The target was a cupin type-2 domain-containing protein from Pseudomonas.

Target sequence: MNAYSITRKADAHFKNEYGCRFARYLPWNKQEPSNNGAALSVIAAGEQSHAHAHDEYEFFYVCSGTGIFWVQDRSEMIQAGDAIWVQPNTQHYFQNVSSTAILEVFSVWSTEKTGVDA

Starting minibinder sequence: DEEFSKFSRAELRSLIRSLKRFIKNKESALKRLLKSSPGGSSSKAAEEIKILRAIIRHSKRYLSEVEQYLKALEEKDALQ

Predicted complex (target, then binder):
């Protein structure tokens, strides 16, 4: 395998998962086991992702759009440029209240804590 | 309240309009689902009903909070 790989956005494989259009970027090929995953989620105008909780730590970055991030029974307005970190087993979902624009959120998840080692 | 202070009043008013539309659309979807599935006759229909009710409830609570925040700001402006 080469030293790098590029998945062009136009070539990303989107499926309907979790109430949104969901494209996994990791693992890039099936030969590499990983404790980590990465994906782009696209929440359509006037829709929401499905509420769920999981064993993974998850980092989100809001790539475009605005919305409401629901976490347990709390809410937070979010917009492009925002970064979110969620501990395992914390129920959450994204709500897109726009009638015209998509909400795009990039995520990385892991069974191990990522990004901070202090 | 700290959440809302990061946004302009115009942005919050636009959010209120969007929330009202979102709620109306979900209430219509719930009405249709209840009519087509009397008494929640399937476990799939029952789950969809629960999801719609929860989203509507969350959205209405959030709408009330934004409206209260803006009302407080407008009352402060009127005192000046």
């Amino acid at each position: 395998m080469n030293a790098y790989s590029i998945t062009r956005k136009a070539d990303a494989h989107f499926k309907n998962e979790y109430g949104c259009r969901f494209a996994r970027y990791l693992p890039w090929n099936k030969q590499e086991p990983s404790n980590n995953g990465a994906a782009l989620s696209v929440i359509a105008a006037g829709e929401q992702s499905h509420a769920h909780a999981h064993d993974e730590y998850e980092f989100f970055y809001v790539c475009s759009g605005t919305g409401i991030f629901w976490v347990q029974d709390r809410s937070e307005m979010i917009q492009a440029g925002d970064a979110i970190w969620v501990q395992p087993n914390t129920q959450h979902y994204f709500q897109n209240v726009s009638s015209t624009a998509i909400l795009e959120v990039f995520s990385v998840w892991s069974t191990e804590k990522t990004g901070v080692d202090a | 309240d700290e959440e809302f202070s990061k946004f302009s009043r115009a942005e919050l008013r636009s959010l209120i309009r969007s929330l009202k539309r979102f709620i109306k659309n979900k209430e219509s979807a719930l009405k249709r689902l209840l009519k087509s599935s009397p008494g929640g006759s399937s476990s799939k229909a029952a789950e969809e009903i629960k999801i719609l009710r929860a989203i509507i409830r969350h959205s209405k609570r959030y709408l009330s909070e934004v409206e209260q925040y803006l009302k407080a700001l407008e009352e402060k402006d009127a005192l000046q």

All structures and changes in binding described here were computed, not measured.

## Mutant 1: His58→Tyr

Taken alone, His58→Tyr was predicted to bind far less tightly than the starting design, the first template. His58, on the binder's second helix, had rested against target Trp70 and Tyr93 and hydrogen-bonded to the latter. With tyrosine there, the binder could not be placed reliably, perhaps because the larger ring did not fit beside those aromatics. Histidine stayed.

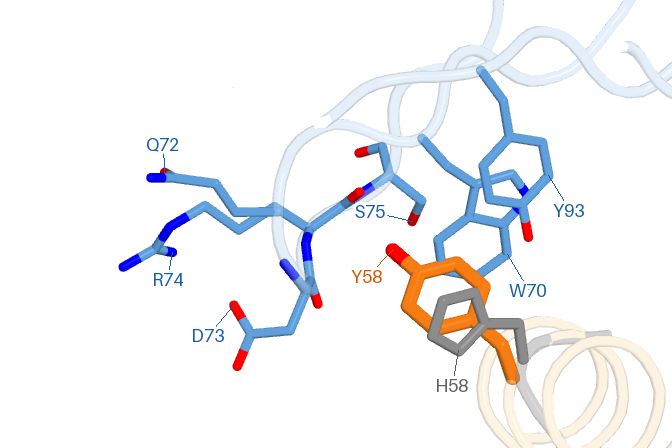
His58→Tyr laid onto the template's pose near target Trp70 and Tyr93, with the old side chain gray, the new one orange and target residues blue. These views use one predicted model apiece and draw its polar contacts as dashes; some don't hold up in repeat predictions, and the text doesn't count them.

## Mutant 2: Glu3→Gln

The binder with Glu3→Gln was predicted to fall far short of the template. Glu3, in the binder's N-terminal loop, had touched target Glu76 and Met77 and hydrogen-bonded to the Met77 backbone. Glutamine removed the like-charge pairing with Glu76 and added a bond to the target's Ser75 backbone, but its packing with Met77 went, as did that of binder His58 with target Tyr93. These mixed changes hardly explained so large a drop. The template was unchanged.

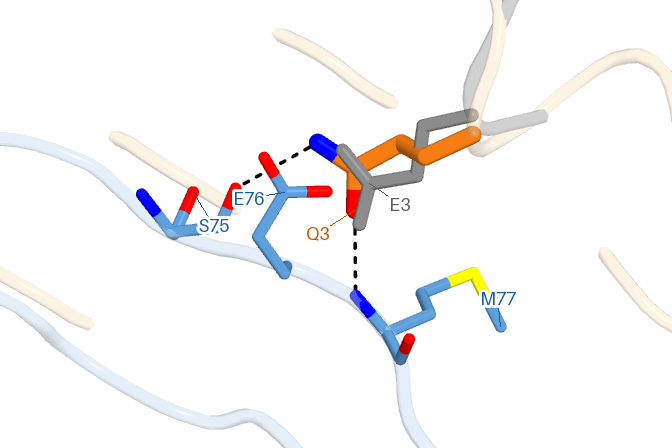
Glu3→Gln beside target Ser75, Glu76 and Met77.

## Mutant 3: Leu15→Gln

With Leu15→Gln, predicted binding went down sharply. Leu15, on the binder's first helix, had lain against target Met77, and the mutant had no dependable bound arrangement. A polar amide was probably a poor partner for the greasy methionine side chain, and the substitution was dropped.

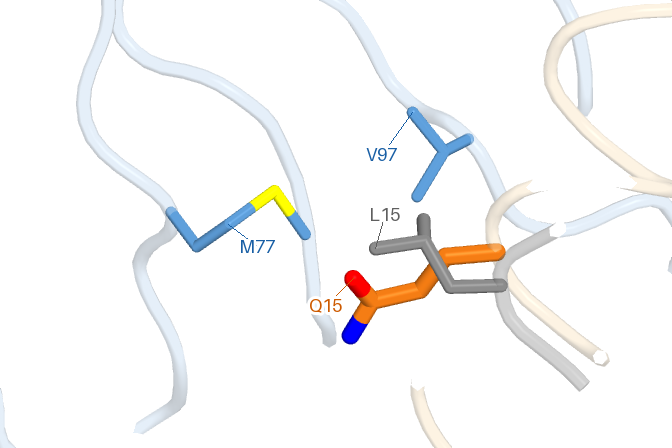
Leu15→Gln with target Met77 and Val97.

## Mutant 4: Glu3→Gln, Leu15→Phe, Ser18→Asp, Arg61→Gly

With Glu3→Gln, Leu15→Phe, Ser18→Asp and Arg61→Gly, the design ranked above the template in predicted binding. Where leucine had reached only target Met77, Phe15 also covered Gly67, Ile68 and Val97. Binder Gln3 again bonded to the backbone of target Ser75 and Met77, Asp18 kept serine's contact with target Val97, and Gly61 gave up arginine's bond to the target's Asp73 backbone.

Elsewhere, binder Leu12 met target Met77 and binder Tyr62 bonded to its backbone. Binder Phe22 lost touch with target Glu47, and binder Lys26 and His58 lost their bonds to target Gln48 and Tyr93, respectively. Broader hydrophobic coverage was a plausible source of the gain, but no single substitution could take the credit. All four entered the new template.

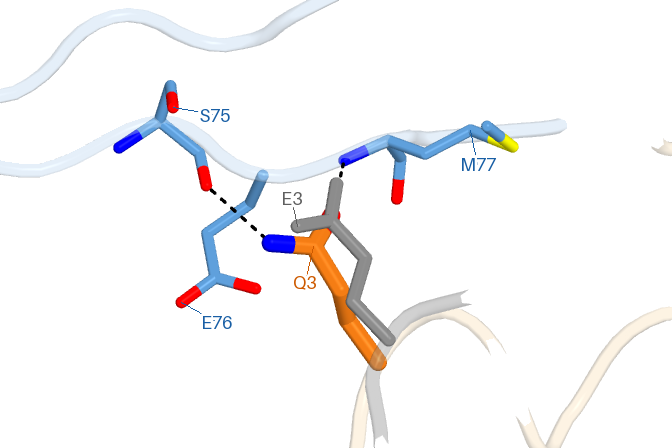
The Glu3→Gln substitution of this mutant, near target Ser75, Glu76 and Met77.

## Mutant 5: His58→Gly

On its own, the His58→Gly mutant was expected to bind about as tightly as the template. Histidine had leaned on target Trp70, which glycine only grazed. Set beside the tyrosine result, this suggested that the position tolerated lost bulk more readily than added bulk. The template kept His58.

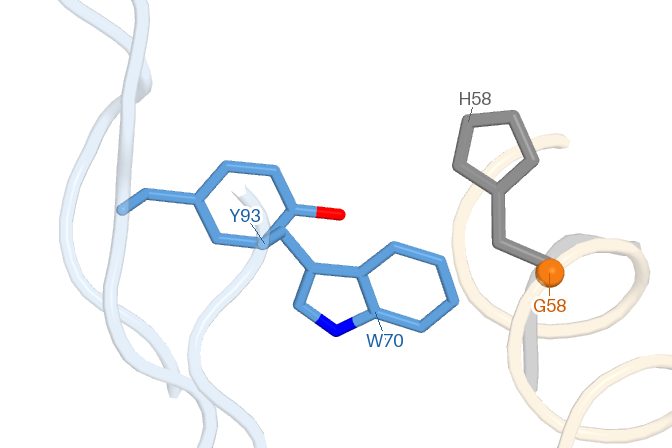
His58→Gly next to target Trp70 and Tyr93.

## Mutant 6: Leu12→Ile

The binder with Leu12→Ile matched the template in predicted binding. Both side chains reached from the first helix to target Met77, so this contact seemed indifferent to where the aliphatic chain branched. Leucine was retained.

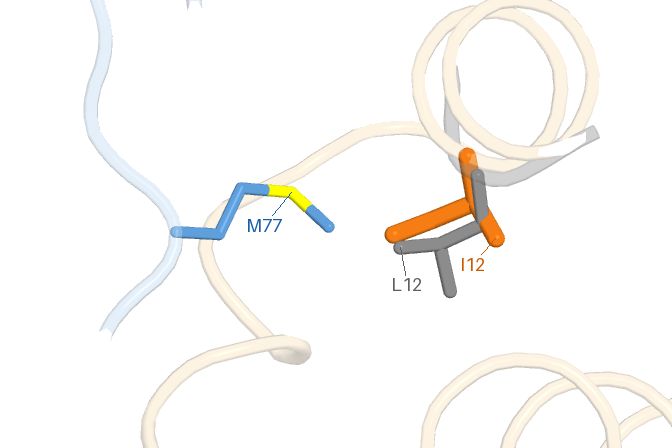
Leu12→Ile beside target Met77.

## Mutant 7: Phe15→Asp

Computed binding fell steeply with Phe15→Asp. The ring had covered target Gly67, Ile68, Met77 and Val97, and no credible complex emerged with aspartate. Burying a carboxylate on that nonpolar surface would strip it of water without offering a countercharge. As with glutamine earlier, the likely lesson was that binder position 15 needed a hydrophobic residue. Phe15 stayed.

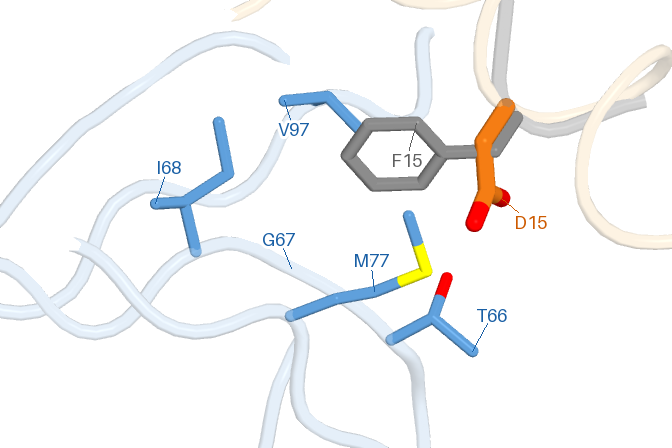
Phe15→Asp laid onto the template's pose, among target Gly67, Ile68, Met77 and Val97.

## Mutant 8: Gln3→Leu, Phe15→Ile, Leu19→Trp, Ser59→Pro

With Gln3→Leu, Phe15→Ile, Leu19→Trp and Ser59→Pro, the design ranked far below the template as a predicted binder. In the template, Gln3 had bonded to the target backbone at Ser75 and Met77, Phe15 and Leu19 had shared target Val97, and Ser59 had bonded to target Gln95. The mutant's placement was uncertain. Proline may have disrupted the second helix, or tryptophan crowded the interface, but the effects could not be separated. None was carried forward.

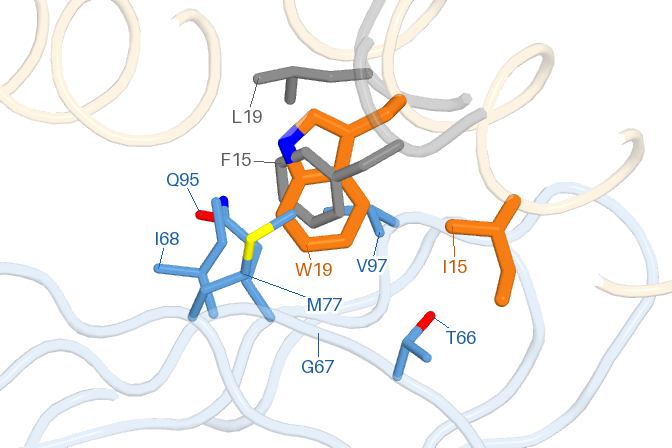
Leu19→Trp and Phe15→Ile with target Ile68, Met77, Gln95 and Val97.

## Mutant 9: Phe22→Tyr

Taken alone, Phe22→Tyr was predicted to give tighter binding than the template. The ring, on the binder's first helix, kept its seat against target Gly46, Gln95, Asn96 and Val97, and now also hydrogen-bonded to Gln48 and Gln95. Tyrosine probably suited the site because its hydroxyl could pair with those polar residues at no cost to the ring's packing.

Binder Lys26 regained its bond to target Gln48, binder His58 bonded to target Trp70, and binder Leu19 shifted from target Val97 to Ile68. Binder Phe15 and Tyr62 lost touch with target Gly67 and Trp70, respectively. This mutant became the template.

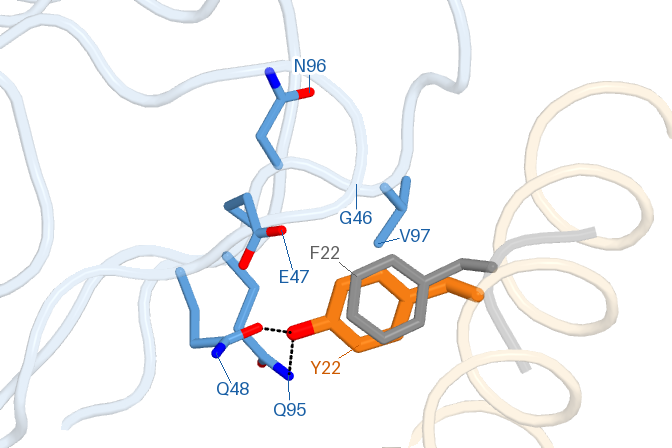
Phe22→Tyr among target Gly46, Gln48, Gln95, Asn96 and Val97.

## Mutant 10: Gln3→Glu

The binder with Gln3→Glu was predicted to underperform the template by a wide margin. The reversion put a negative charge back beside target Glu76 and lost the bond to the Ser75 backbone. Binder Leu19 slid back to target Val97, and binder His58 lost a bond to target Tyr93. Repulsion may have contributed, but glutamate had been much the better residue in the starting design, so the preference apparently depended on the rest of the binder. Gln3 stayed.

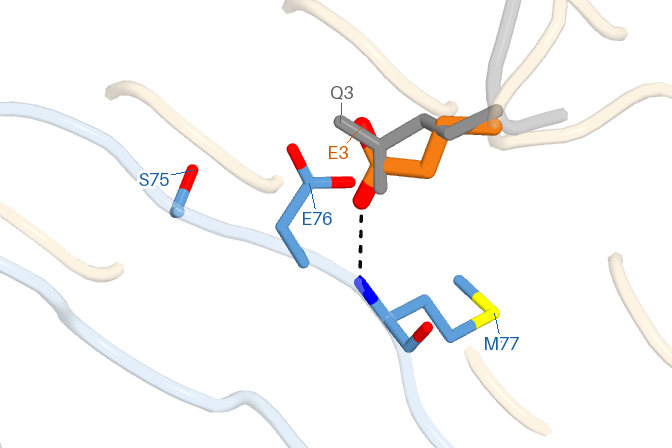
Gln3→Glu near target Ser75, Glu76 and Met77.

## Mutant 11: Lys26→Gln

Modelled binding went down with Lys26→Gln. From the binder's first helix, lysine had formed a salt bridge with target Glu47 and hydrogen bonds to Gln48 and the Gly46 backbone. Glutamine kept only the backbone bond, which pointed to the value of lysine's charge and reach. Binder Tyr22 also lost contact with target Asn96, and binder His58 its bond to target Tyr93. Lysine was kept.

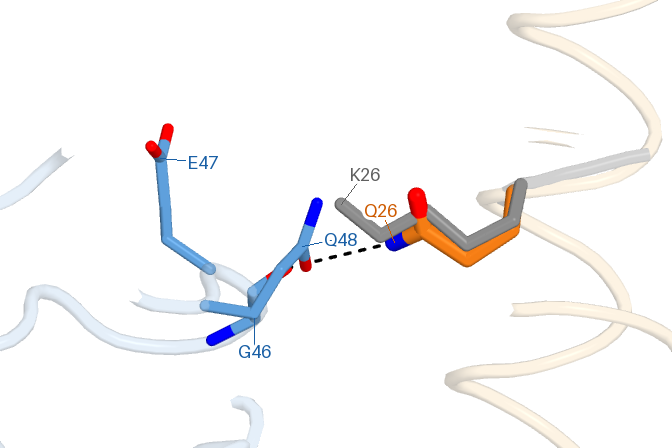
Lys26→Gln facing target Gly46, Glu47 and Gln48.

## Mutant 12: Leu19→Glu, Ala29→Glu, His58→Arg, Tyr62→Phe

With Leu19→Glu, Ala29→Glu, His58→Arg and Tyr62→Phe, expected binding ranked far below the template's. Binder Leu19 had touched target Ile68, binder His58 had engaged target Trp70 and Tyr93, and binder Tyr62 had spanned target Ile68 and Ser75 through Met77. Binder Ala29 had made no lasting contact. No trustworthy complex was found for the mutant. A charge beside Ile68 or a long arginine among the aromatics could have been responsible, though neither was tested alone. The set was discarded.

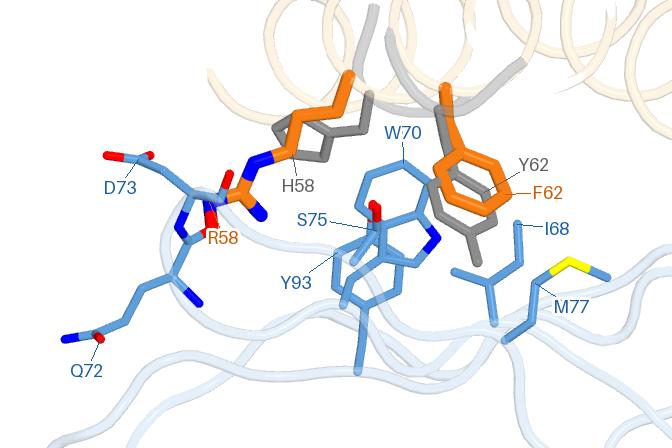
Tyr62→Phe and His58→Arg with target Ile68, Trp70, Ser75, Met77 and Tyr93.

## Mutant 13: Tyr62→Gln

By itself, Tyr62→Gln was predicted to tighten binding relative to the template. Tyrosine, on the binder's second helix, had lain across target Ile68, Ser75, Glu76 and Met77 and bonded to the Met77 backbone. Glutamine retained only the contacts with Ile68 and Ser75. A smaller, flexible side chain may have sat more comfortably against these strands, but the contacts did not explain the gain. The mutant became the template.

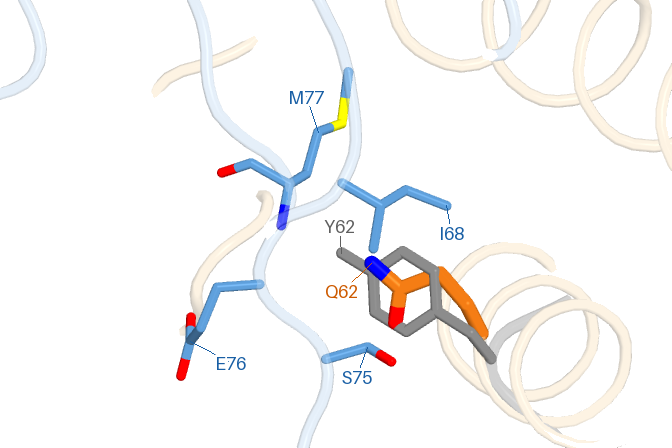
Tyr62→Gln near target Ile68, Ser75, Glu76 and Met77.

## Mutant 14: Phe4→Leu

The binder with Phe4→Leu trailed far behind the template in computed binding. Either residue reached target Met77 from the binder's N-terminal loop. However, binder Ile55 and His58 both lost their packing with target Tyr93, and binder Gln62 traded packing for a hydrogen bond at target Ser75. The ring may have helped to seat the whole binder, since the local contact offered no explanation. Phe4 stayed.

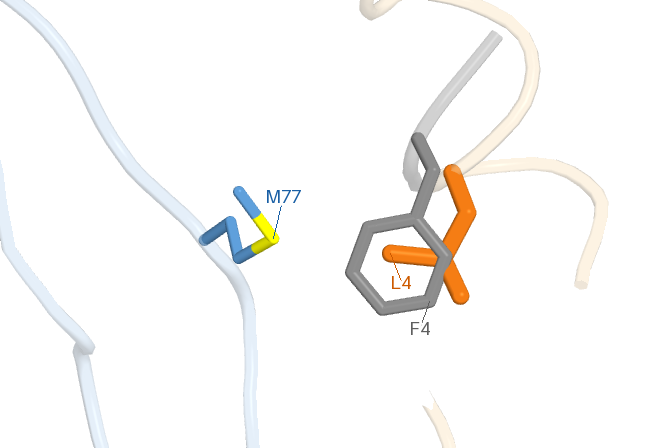
Phe4→Leu beside target Met77.

## Mutant 15: Asp18→Pro

Predicted binding dropped heavily with Asp18→Pro. Aspartate had touched target Val97, as serine had before it, whereas the proline mutant could not be positioned with any certainty. Proline lacks the backbone NH needed for helical hydrogen bonding, so it probably distorted the binder's first helix. Asp18 was retained.

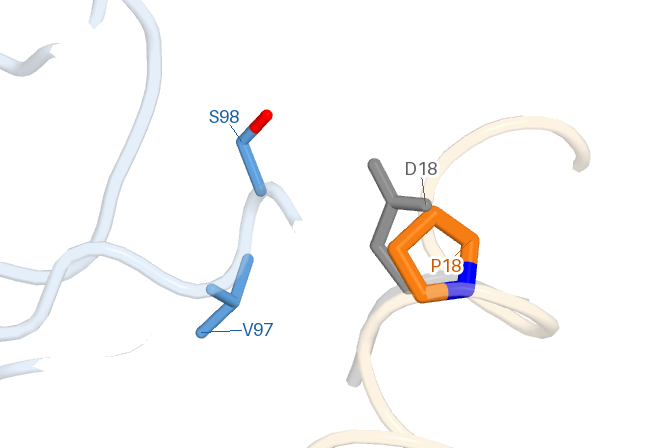
Asp18→Pro laid onto the template's pose, by target Val97 and Ser98.

## Mutant 16: Lys26→Thr

With Lys26→Thr, the design ranked far below the template in modelled binding. Threonine held none of lysine's contacts with target Gly46, Glu47 and Gln48. Binder Leu19 and His58 also lost packing with target Ile68 and Tyr93, respectively, although binder Gln62 gained a bond to target Ser75. Short and uncharged, threonine presumably could not reach the loop that glutamine had still partly held. Lys26 stayed.

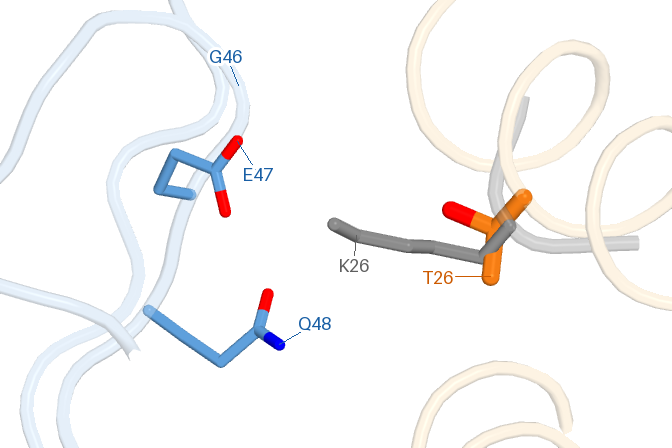
Lys26→Thr with target Gly46, Glu47 and Gln48.

## Mutant 17: Gln3→Lys

Taken alone, Gln3→Lys was predicted to give far weaker binding than the template. Lysine lost glutamine's bond to the target's Met77 backbone and settled on Ser75, forming no salt bridge with neighbouring Glu76. Binder Lys6 gained one with target Asp82, but binder Leu19 and Ile55 left target Ile68 and Tyr93, and binder Gln62 swapped packing for a bond at target Ser75. Holding the strand's backbone seemed to matter more here than offering an opposite charge. Gln3 was kept.

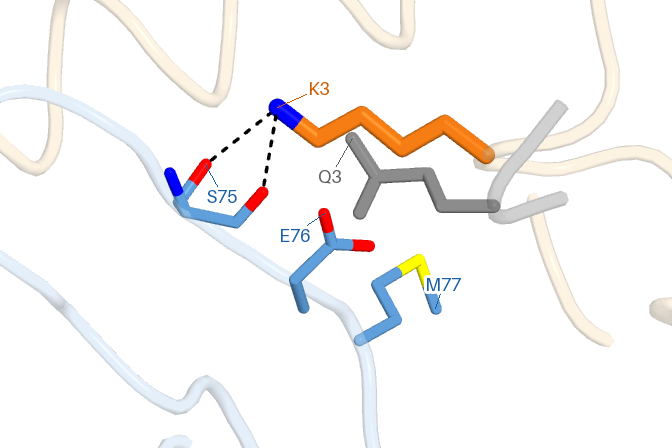
Gln3→Lys beside target Ser75, Glu76 and Met77.

## The final design

The best design was mutant 13, carrying Glu3→Gln, Leu15→Phe, Ser18→Asp, Phe22→Tyr, Arg61→Gly and Tyr62→Gln. It was predicted to bind far better than the starting design, and its interface was modelled with confidence.

Final sequence: DEQFSKFSRAELRSFIRDLKRYIKNKESALKRLLKSSPGGSSSKAAEEIKILRAIIRHSKGQLSEVEQYLKALEEKDALQ

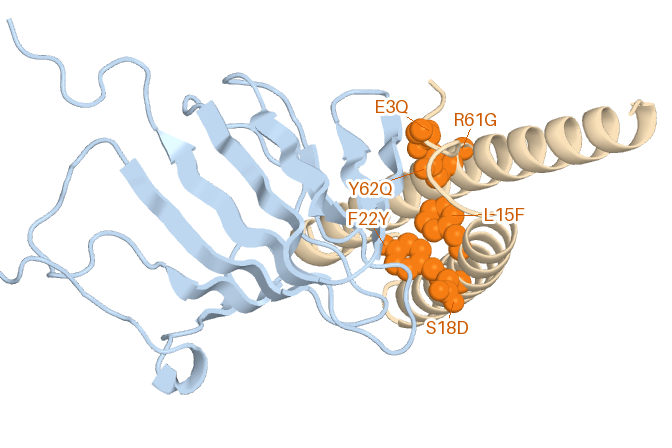
The final complex, with the target pale blue, the binder pale orange and side chains that differ from the start as orange spheres.

The predictions favored hydrophobic cover over target Met77, Ile68 and Val97, supplied by binder Phe4, Phe7, Leu12, Phe15 and Leu19. Position 4 preferred phenylalanine to leucine, position 12 accepted leucine or isoleucine, and position 15 fared badly with polar or charged residues. Around target Glu47, Gln48 and Gln95, they favored a hydrogen-bonding aromatic, tyrosine, at binder position 22 and a long, positive lysine at 26.

Elsewhere on the binder, glutamine was preferred to tyrosine at 62, and to either charge tried at 3, though glutamate had won there in the starting design. Position 58 tolerated glycine but not tyrosine. The predictions argued against polar groups at the centre of the hydrophobic patch, shortening or neutralizing Lys26, and proline within a contacting helix.